# Side-chain swaps in a minibinder for an NTF2-related export protein

The starting design is a 64-residue minibinder with two helices, and it has no reliable modelled position on its target, an arthropod NTF2-related export protein. All structures and outcomes here are computed; none is measured.

Target: MALNPSYEAIGKGFVQQYYALFDDPAQRPNLINMYNTESSFMTFEGLQIQGAIKIMEKLTSLSFQKINRIITAIDSQPMFDGGVLINVLGRLQADEDPPHAFSQTFVLKPLGQSFFCQHDIFRLGIHDTI

Starting design: DELRRKLIEELASFLPGMGRALRELIERGASPEEIAEAAEAIARVYRRYVREAEREERRARARQ

A model of the two together, with the target as the first chain:
């Protein structure tokens, strides 16, 4: 499988769609459709979670009703298997919490004519003293 | 009635996706334990949304 020449557009589009669903609590559970039921893997602030259903349980357990998100960078790279590696930097303010820097890494894999999220790593910038 | 309608709308928005994911797990030959864990996770998600809907109803009534 060759490198996908559309990697930048695919990465940017995925990030826009992902956060459109995540940032709306009513739509957040629909993120389950972006993960594989058995093999998708998430590390959320160091907690390792496997499979779309458990990933969705984690994401819906977040008590975020109002989210202000600012994306400052989206970097995408093509992968040899036709996938797309994506790194996102920005700031996230949930509800009445203080705003925090965040980073999120996605690895998308091809599935027919579309993509699914095989890997997802999320970190808040509360680790700035390390 | 308003709470019930809101809850039904929220359940309609995410339960079909959860059901599809569970069906896919079964079809791919997941172990009985993996299937049980997935069903339990779905139940926990549902209960969380019910609790949130109940909190919203209580807050709305307190403002009356």
């Amino acid at each position: 499988m060759a490198l996908n020449p559309s990697y930048e557009a695919i990465g940017k589009g995925f990030v826009q769609q992902y956060y459109a669903l995540f940032d709306d609590p009513a739509q957040r559970p629909n993120l389950i459709n972006m993960y594989n039921t058995e093999s998708s893997f998430m590390t959320f602030e160091g907690l390792q979670i496997q499979g779309a259903i458990k990933i969705m349980e984690k994401l819906t357990s977040l008590s975020f009703q109002k989210i202000n998100r600012i994306i400052t960078a989206i970097d995408s790279q093509p992968m040899f298997d036709g996938g797309v590696l994506i790194n996102v930097l920005g700031r996230l303010q949930a509800d009445e919490d203080p705003p925090h820097a965040f980073s999120q890494t996605f690895v998308l894999k091809p599935l027919g004519q579309s993509f699914f999220c095989q890997h997802d790593i999320f970190r808040l910038g509360i680790h700035d003293t390390i | 009635d308003e709470l019930r309608r809101k809850l039904i709308e929220e359940l309609a928005s995410f339960l079909p996706g959860m059901g599809r994911a569970l069906r896919e797990l079964i079809e791919r030959g997941a172990s009985p334990e993996e299937i049980a864990e997935a069903a339990e996770a779905i139940a926990r998600v549902y209960r969380r949304y019910v609790r949130e809907a109940e909190r919203e109803e209580r807050r709305a009534r307190a403002r009356q």

Every swap is in the binder, and each variant is compared with the template, the best design so far.

## E24->N, R28->E and E56->A

With no clear contacts to begin from, what comes of changing three charged residues?

Prediction: The variant ranks worse. Its position is still uncertain, so contacts cannot explain why.

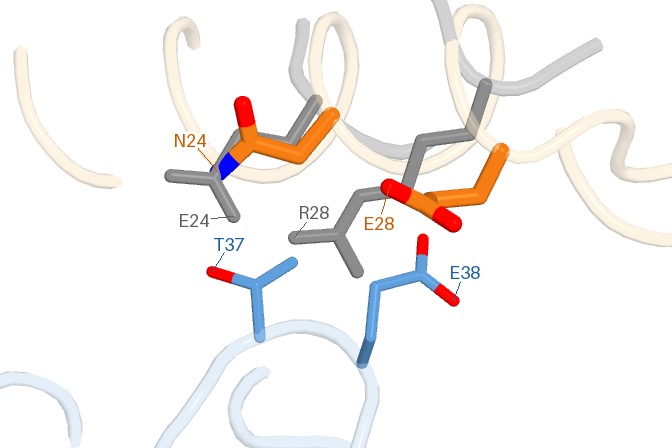
R28->E and E24->N near target T37 and E38, with the old binder laid onto the new pose (old side chains gray, new orange, target blue). Dashes in these pictures mark polar contacts in a single prediction; only those that persist from model to model count as bonds in the text.

## E34->T

E34, on the second helix, has no established partner. What does threonine do here?

Prediction: The modelled interaction gets much stronger, and this becomes the template. The binder takes a defined position, with T34 just grazing target E38. Removing a negative charge near that glutamate may relieve repulsion.

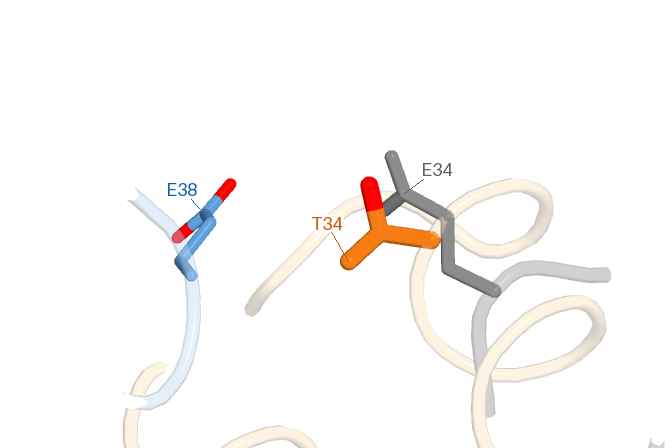
E34->T with target E38.

## F14->L and R48->P

F14, on the first helix, rests on target R28, P29, M56 and T60. R48, on the second, packs against target T60 and S61 and hydrogen-bonds to T60, including its backbone. How do leucine and proline compare?

Prediction: Affinity is predicted to be far lower, and the pose becomes uncertain. Proline is the likelier cause, since it disrupts helices and cannot donate those hydrogen bonds, but the swaps are not separated.

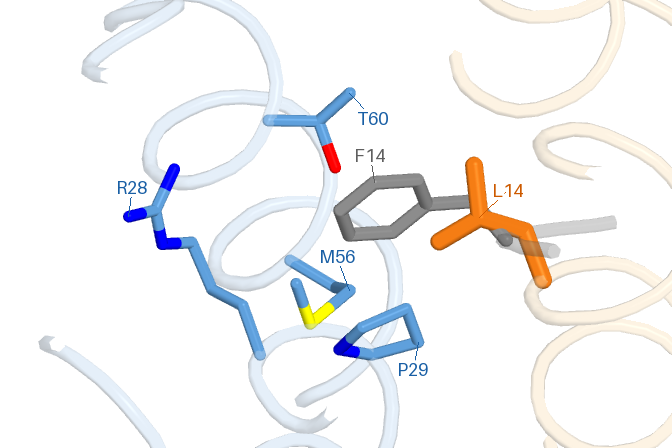
F14->L with target R28, P29, M56 and T60.

## E10->Q

E10, on the first helix, only brushes target Q65. Does its charge matter?

Prediction: This variant ranks far worse. Q10 meets target A26, and binder E24, R28 and V45 gain contacts, but F14 leaves target R28, M56 and T60. The binder seems to shift at the expense of that packing.

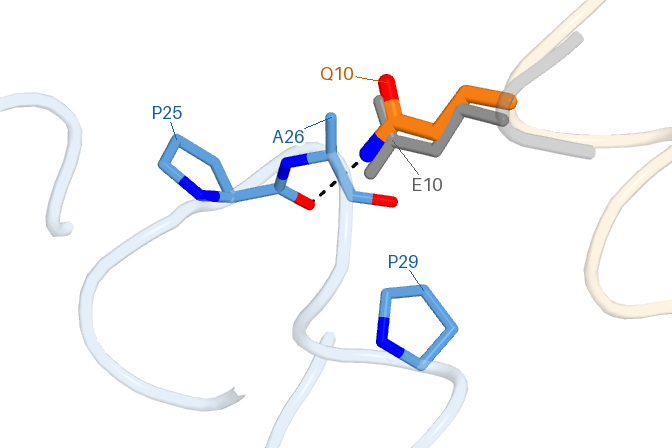
E10->Q near target P25, A26 and P29, with the old binder laid onto the new pose.

## A38->V

Binder A38, on the second helix, lies against target I53. What happens with valine?

Prediction: The swap is predicted to weaken binding greatly, leaving no dependable pose. A branched side chain probably crowds this close contact.

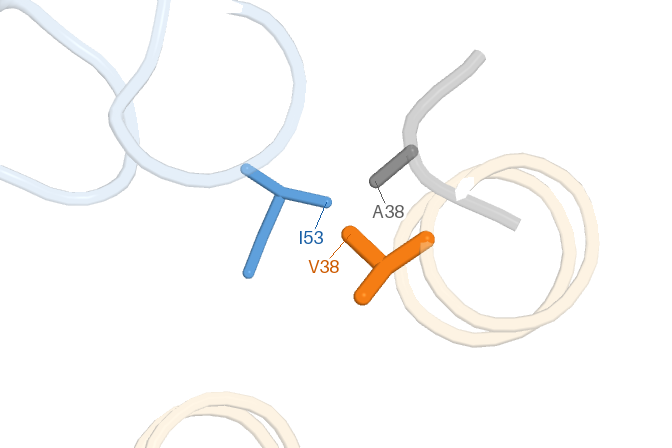
A38->V with target I53.

## P16->V and G17->L

On the first helix, P16 has no lasting contact and G17 skims target I32. How do two hydrophobic replacements fare?

Prediction: The modelled interaction gets stronger, and both swaps enter the template. L17 packs on target P29, N30 and I32, while V16 has no steady partner. Binder L22 gains target I53, though F14 loses target R28 and M18 loses target M56. Leucine may cover exposed surface, and replacing proline and glycine may steady the helix.

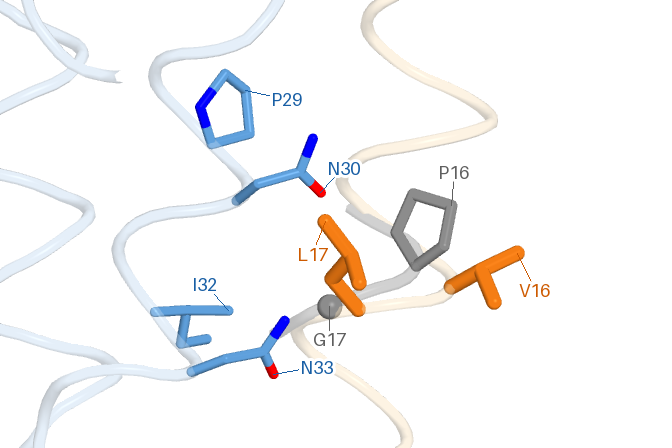
G17->L and P16->V with target P29, N30, I32 and N33.

## A38->W

Binder A38 still packs on target I53. What about tryptophan?

Prediction: It ranks far worse, with no settled position. As with valine, there seems to be too little room.

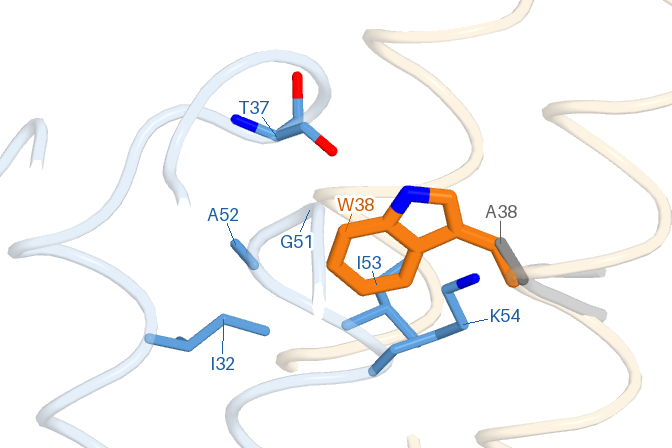
A38->W near target I32, I53 and K54, with the variant laid onto the earlier design's pose.

## M18->K

M18, on the first helix, lightly touches target I32 and I53. Can lysine stand in?

Prediction: Predicted affinity drops sharply and the pose becomes unreliable. Burying a charge beside two isoleucines is probably costly, however light the original contact.

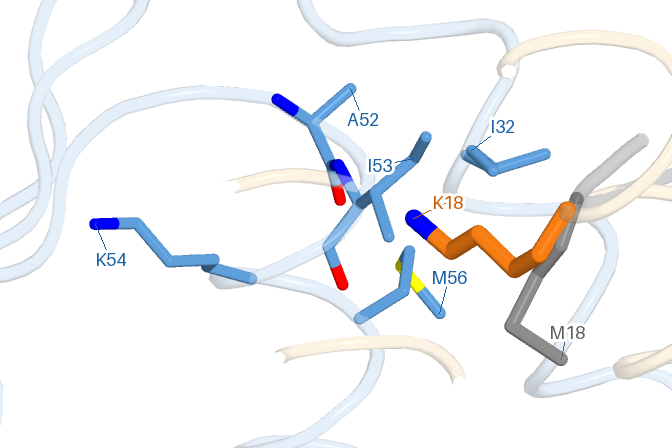
M18->K near target I32, I53 and M56, with the variant laid onto the earlier design's pose.

## A38->G, A41->R and R44->K

Along the second helix, A38 meets target I53, A41 meets target K54 and E57, and R44 forms a salt bridge with that E57. What follows from changing all three?

Prediction: The modelled interaction is much weaker, with no clear placement. Glycine may loosen the helix, arginine may crowd or repel target K54, and lysine may pair less well with E57.

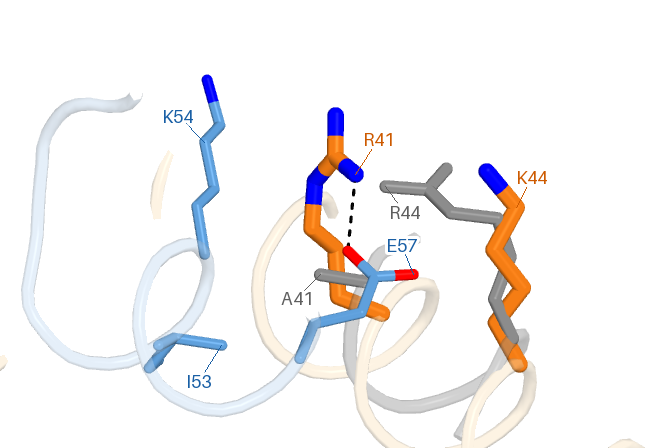
A41->R and R44->K with target I53, K54 and E57.

## A21->F, E24->S and I42->W

Binder A21 and I42 touch target I53 from different helices, and E24 rests on target T37. What do two aromatics and a serine bring?

Prediction: The ranking is far worse, and the binder has no firm position. The rings plausibly overfill the space around I53, though serine may contribute.

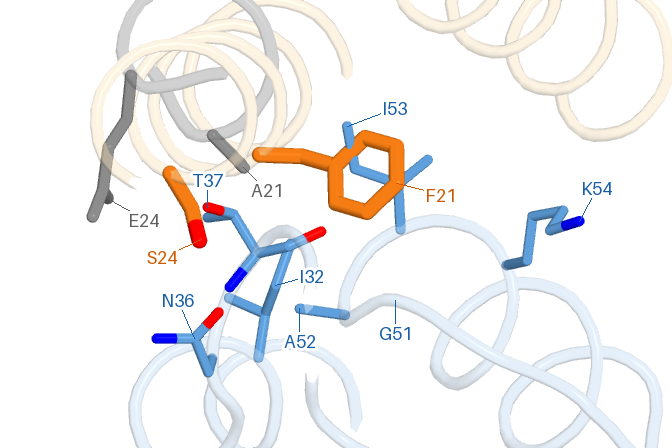
A21->F and E24->S near target I32, T37 and I53, with the variant laid onto the earlier design's pose.

## L17->F, M18->F and R44->S

L17 covers target P29, N30 and I32, M18 grazes target I32 and I53, and R44 pairs with target E57. How does the variant compare?

Prediction: These swaps are expected to weaken binding greatly, and the pose is in doubt. Rigid rings may fit poorly, and serine cannot form the salt bridge.

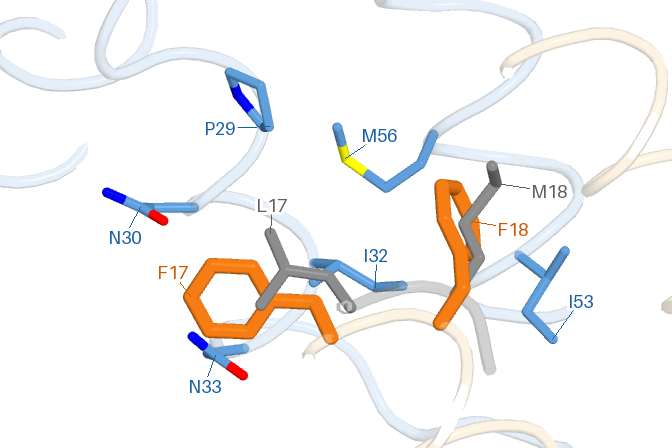
L17->F and M18->F with target P29, I32, I53 and M56.

## E10->Q with V16 and L17 present

E10 now just reaches target A26. What does glutamine do in this template?

Prediction: The ranking is about the same, and the template stays. Q10 packs on target A26, while binder L22 loses target I53. F14 keeps its contacts this time, perhaps because L17 helps hold the helix in place.

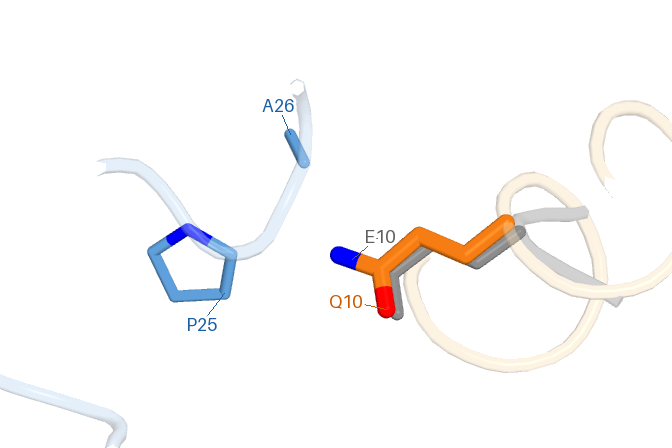
E10->Q with target P25 and A26.

## R48->H

R48 hydrogen-bonds to target T60 and packs on T60 and S61. Can histidine do that job?

Prediction: Predicted affinity is lower. H48 keeps the backbone bond and packing at T60 and adds a hydrogen bond to target S63. It loses S61 and the other T60 bond, and binder L22 leaves target I53. Arginine's reach or charge may suit this edge better.

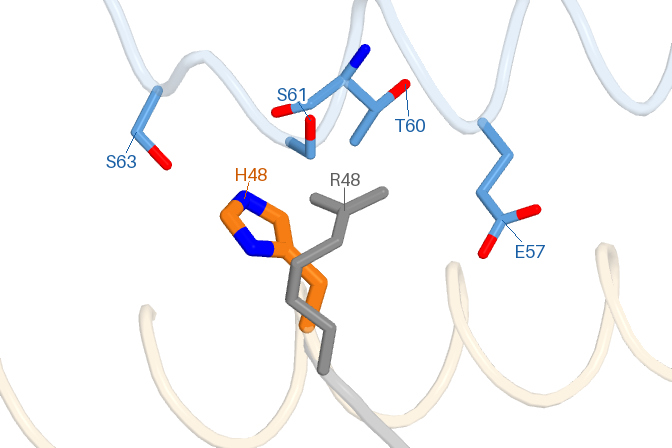
R48->H with target E57, T60, S61 and S63.

## F14->E

F14 lies across target P29, M56 and T60. What happens when an acid replaces the ring?

Prediction: The variant ranks better and becomes the template. E14 loses M56 but packs on P29 and T60 and hydrogen-bonds to T60. Binder E10 gains target P25 and P29 and a salt bridge to target R28. These gains may outweigh the losses, which include L22's contact with target I53 and some of R48's hold on T60.

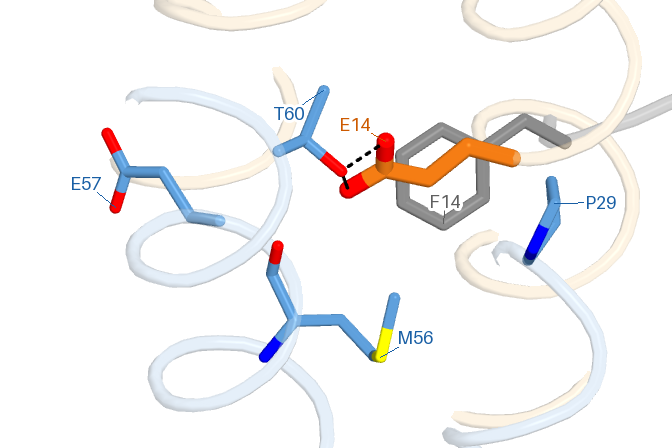
F14->E with target P29, M56, E57 and T60.

## E10->Q, E14->L and A53->V

E10 touches target P25 and P29 and pairs with target R28. E14 packs on target P29 and T60, hydrogen-bonding to the latter. Binder A53, on the second helix, has no steady partner. What is the combined effect?

Prediction: The swaps are predicted to strengthen binding, and all three join the template. Q10 keeps only P29, L14 packs on P29, M56 and T60, and V53 has no lasting contact. Nonpolar packing may repay the lost polar bonds, though no swap is isolated. Leucine's fit here further implicates proline in the earlier F14->L and R48->P variant.

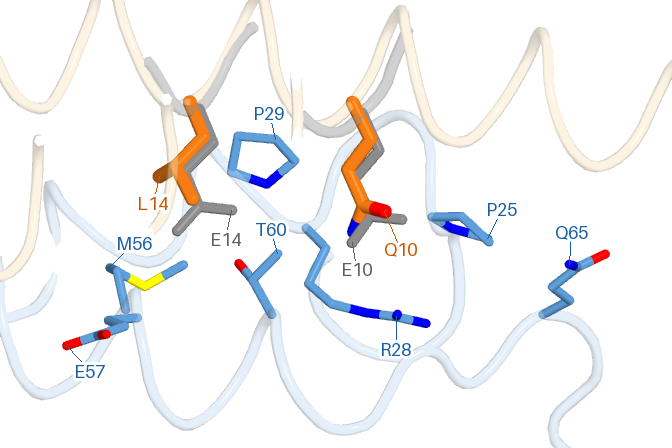
E10->Q and E14->L with target P25, R28, P29, M56 and T60.

## Q10->Y and R44->K

Q10 rests on target P29, and R44 makes its salt bridge with target E57. How do tyrosine and lysine perform?

Prediction: The modelled interaction gets weaker. Y10 spreads over target R28, P29 and T60 and hydrogen-bonds to T60, but binder L14 loses that threonine. K44 touches E57 without a salt bridge. Either loss could outweigh tyrosine's added contacts.

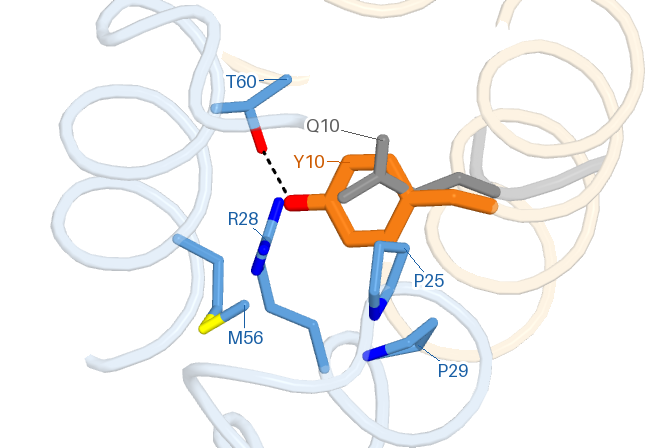
Q10->Y with target R28, P29, M56 and T60.

## L22->M and R28->K

On the first helix, L22 brushes target I53 and binder R28 brushes target N36. Do similar side chains make a difference?

Prediction: Predicted affinity hardly changes, and the template is kept. M22 grazes I53, K28 grazes target E38, and binder R48 loses a hydrogen bond to target S63. Both swapped positions appear peripheral.

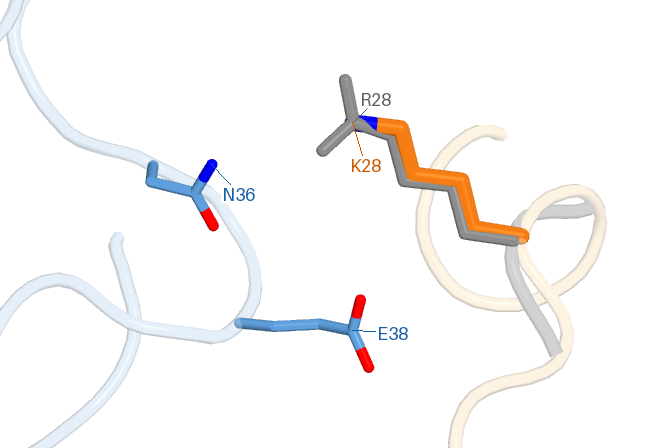
Binder R28->K with target N36 and E38.

## Q10->Y, L17->R and A41->V

Q10 contacts target P29, L17 contacts target P29 and I32, and A41 contacts target K54 and E57. What if all three grow?

Prediction: The result ranks far worse. Y10 again reaches target R28 and T60, and R17 keeps leucine's partners while hydrogen-bonding to target N30. V41 trades K54 for target I53, binder E37 gains K54, and M18 loses E57. Contacts alone do not explain the drop; charge near I32 or crowding at binder position 41 may contribute.

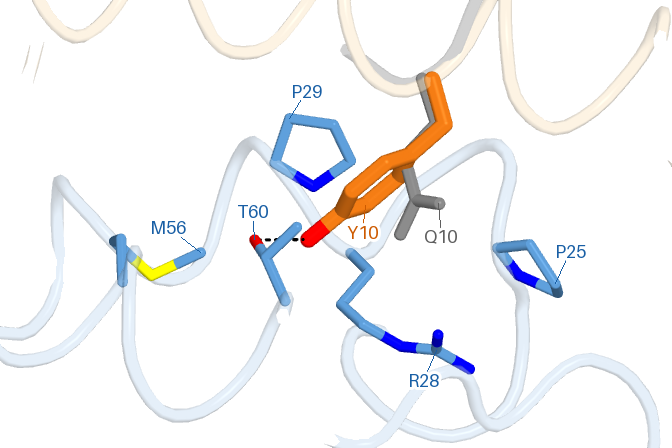
Q10->Y with target P25, R28, P29 and T60.

## L3->K, L17->E and A21->L

Along the first helix, L3 packs on target Q65, L17 on target P29 and I32, and A21 on target I53. What do two charges and a larger hydrophobic residue do?

Prediction: Computed affinity is far lower. K3 loses its partner, E17 only skims I32, and L21 spans target I32, T37 and I53. Binder L14 trades target T60 for I32, M18 leaves I53, and R48 loses target S63, while binder R28 gains a salt bridge to target E38. Lost nonpolar packing and a displaced helix are plausible causes.

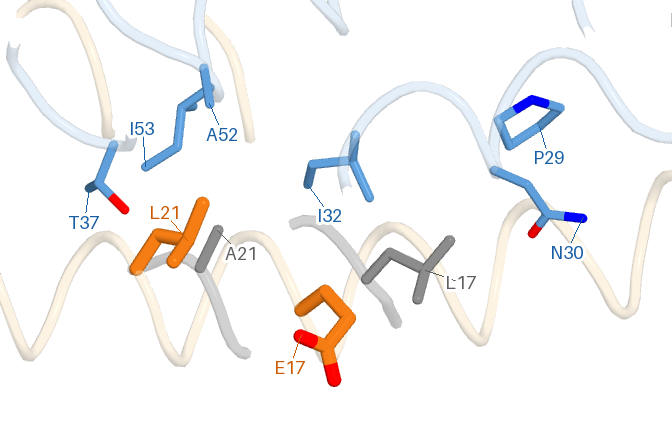
A21->L and L17->E with target P29, I32, T37 and I53.

## What this target wants

The best design carries E10->Q, F14->L, P16->V, G17->L, E34->T and A53->V. It ranks far better than the start and has a confidently modelled interface.

Final design: DELRRKLIEQLASLLVLMGRALRELIERGASPETIAEAAEAIARVYRRYVREVEREERRARARQ

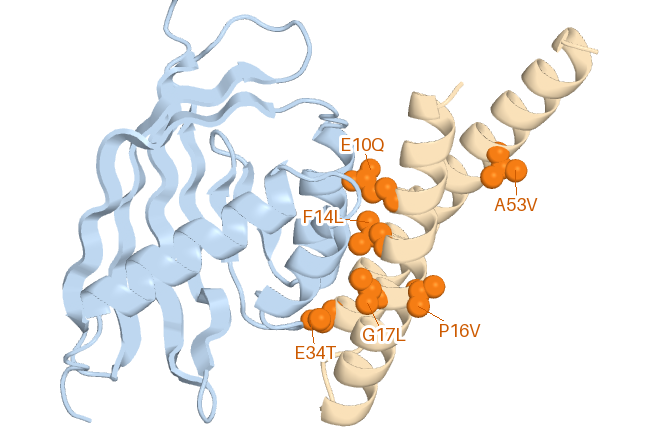
The final complex, with the target pale blue, the binder pale orange and side chains that differ from the start as orange spheres.

The predictions favor a nonpolar core of moderate size. Binder L14, L17 and M18 cover target P29, I32, I53 and M56, while A21, A38 and I42 surround target I53. Alanine is favored at binder position 38 and, on evidence from combined swaps only, at 21 and 41. Position 14 also accepts glutamate, and the effect of glutamine at 10 depends on the template.

Around this core, the predictions favor polar partners: binder R44 for target E57, R48 for target T60 and S63, and E37 for target K54. Near target E38, threonine at binder position 34 is strongly preferred to glutamate.

They disfavor extra bulk around target I53, lysine at binder position 18 and histidine at 48. Variants with a charge at 17, proline at 48 or a replacement for R44 also rank worse, though always alongside other swaps. Added contacts, such as tyrosine's at position 10, do not by themselves mean higher predicted affinity.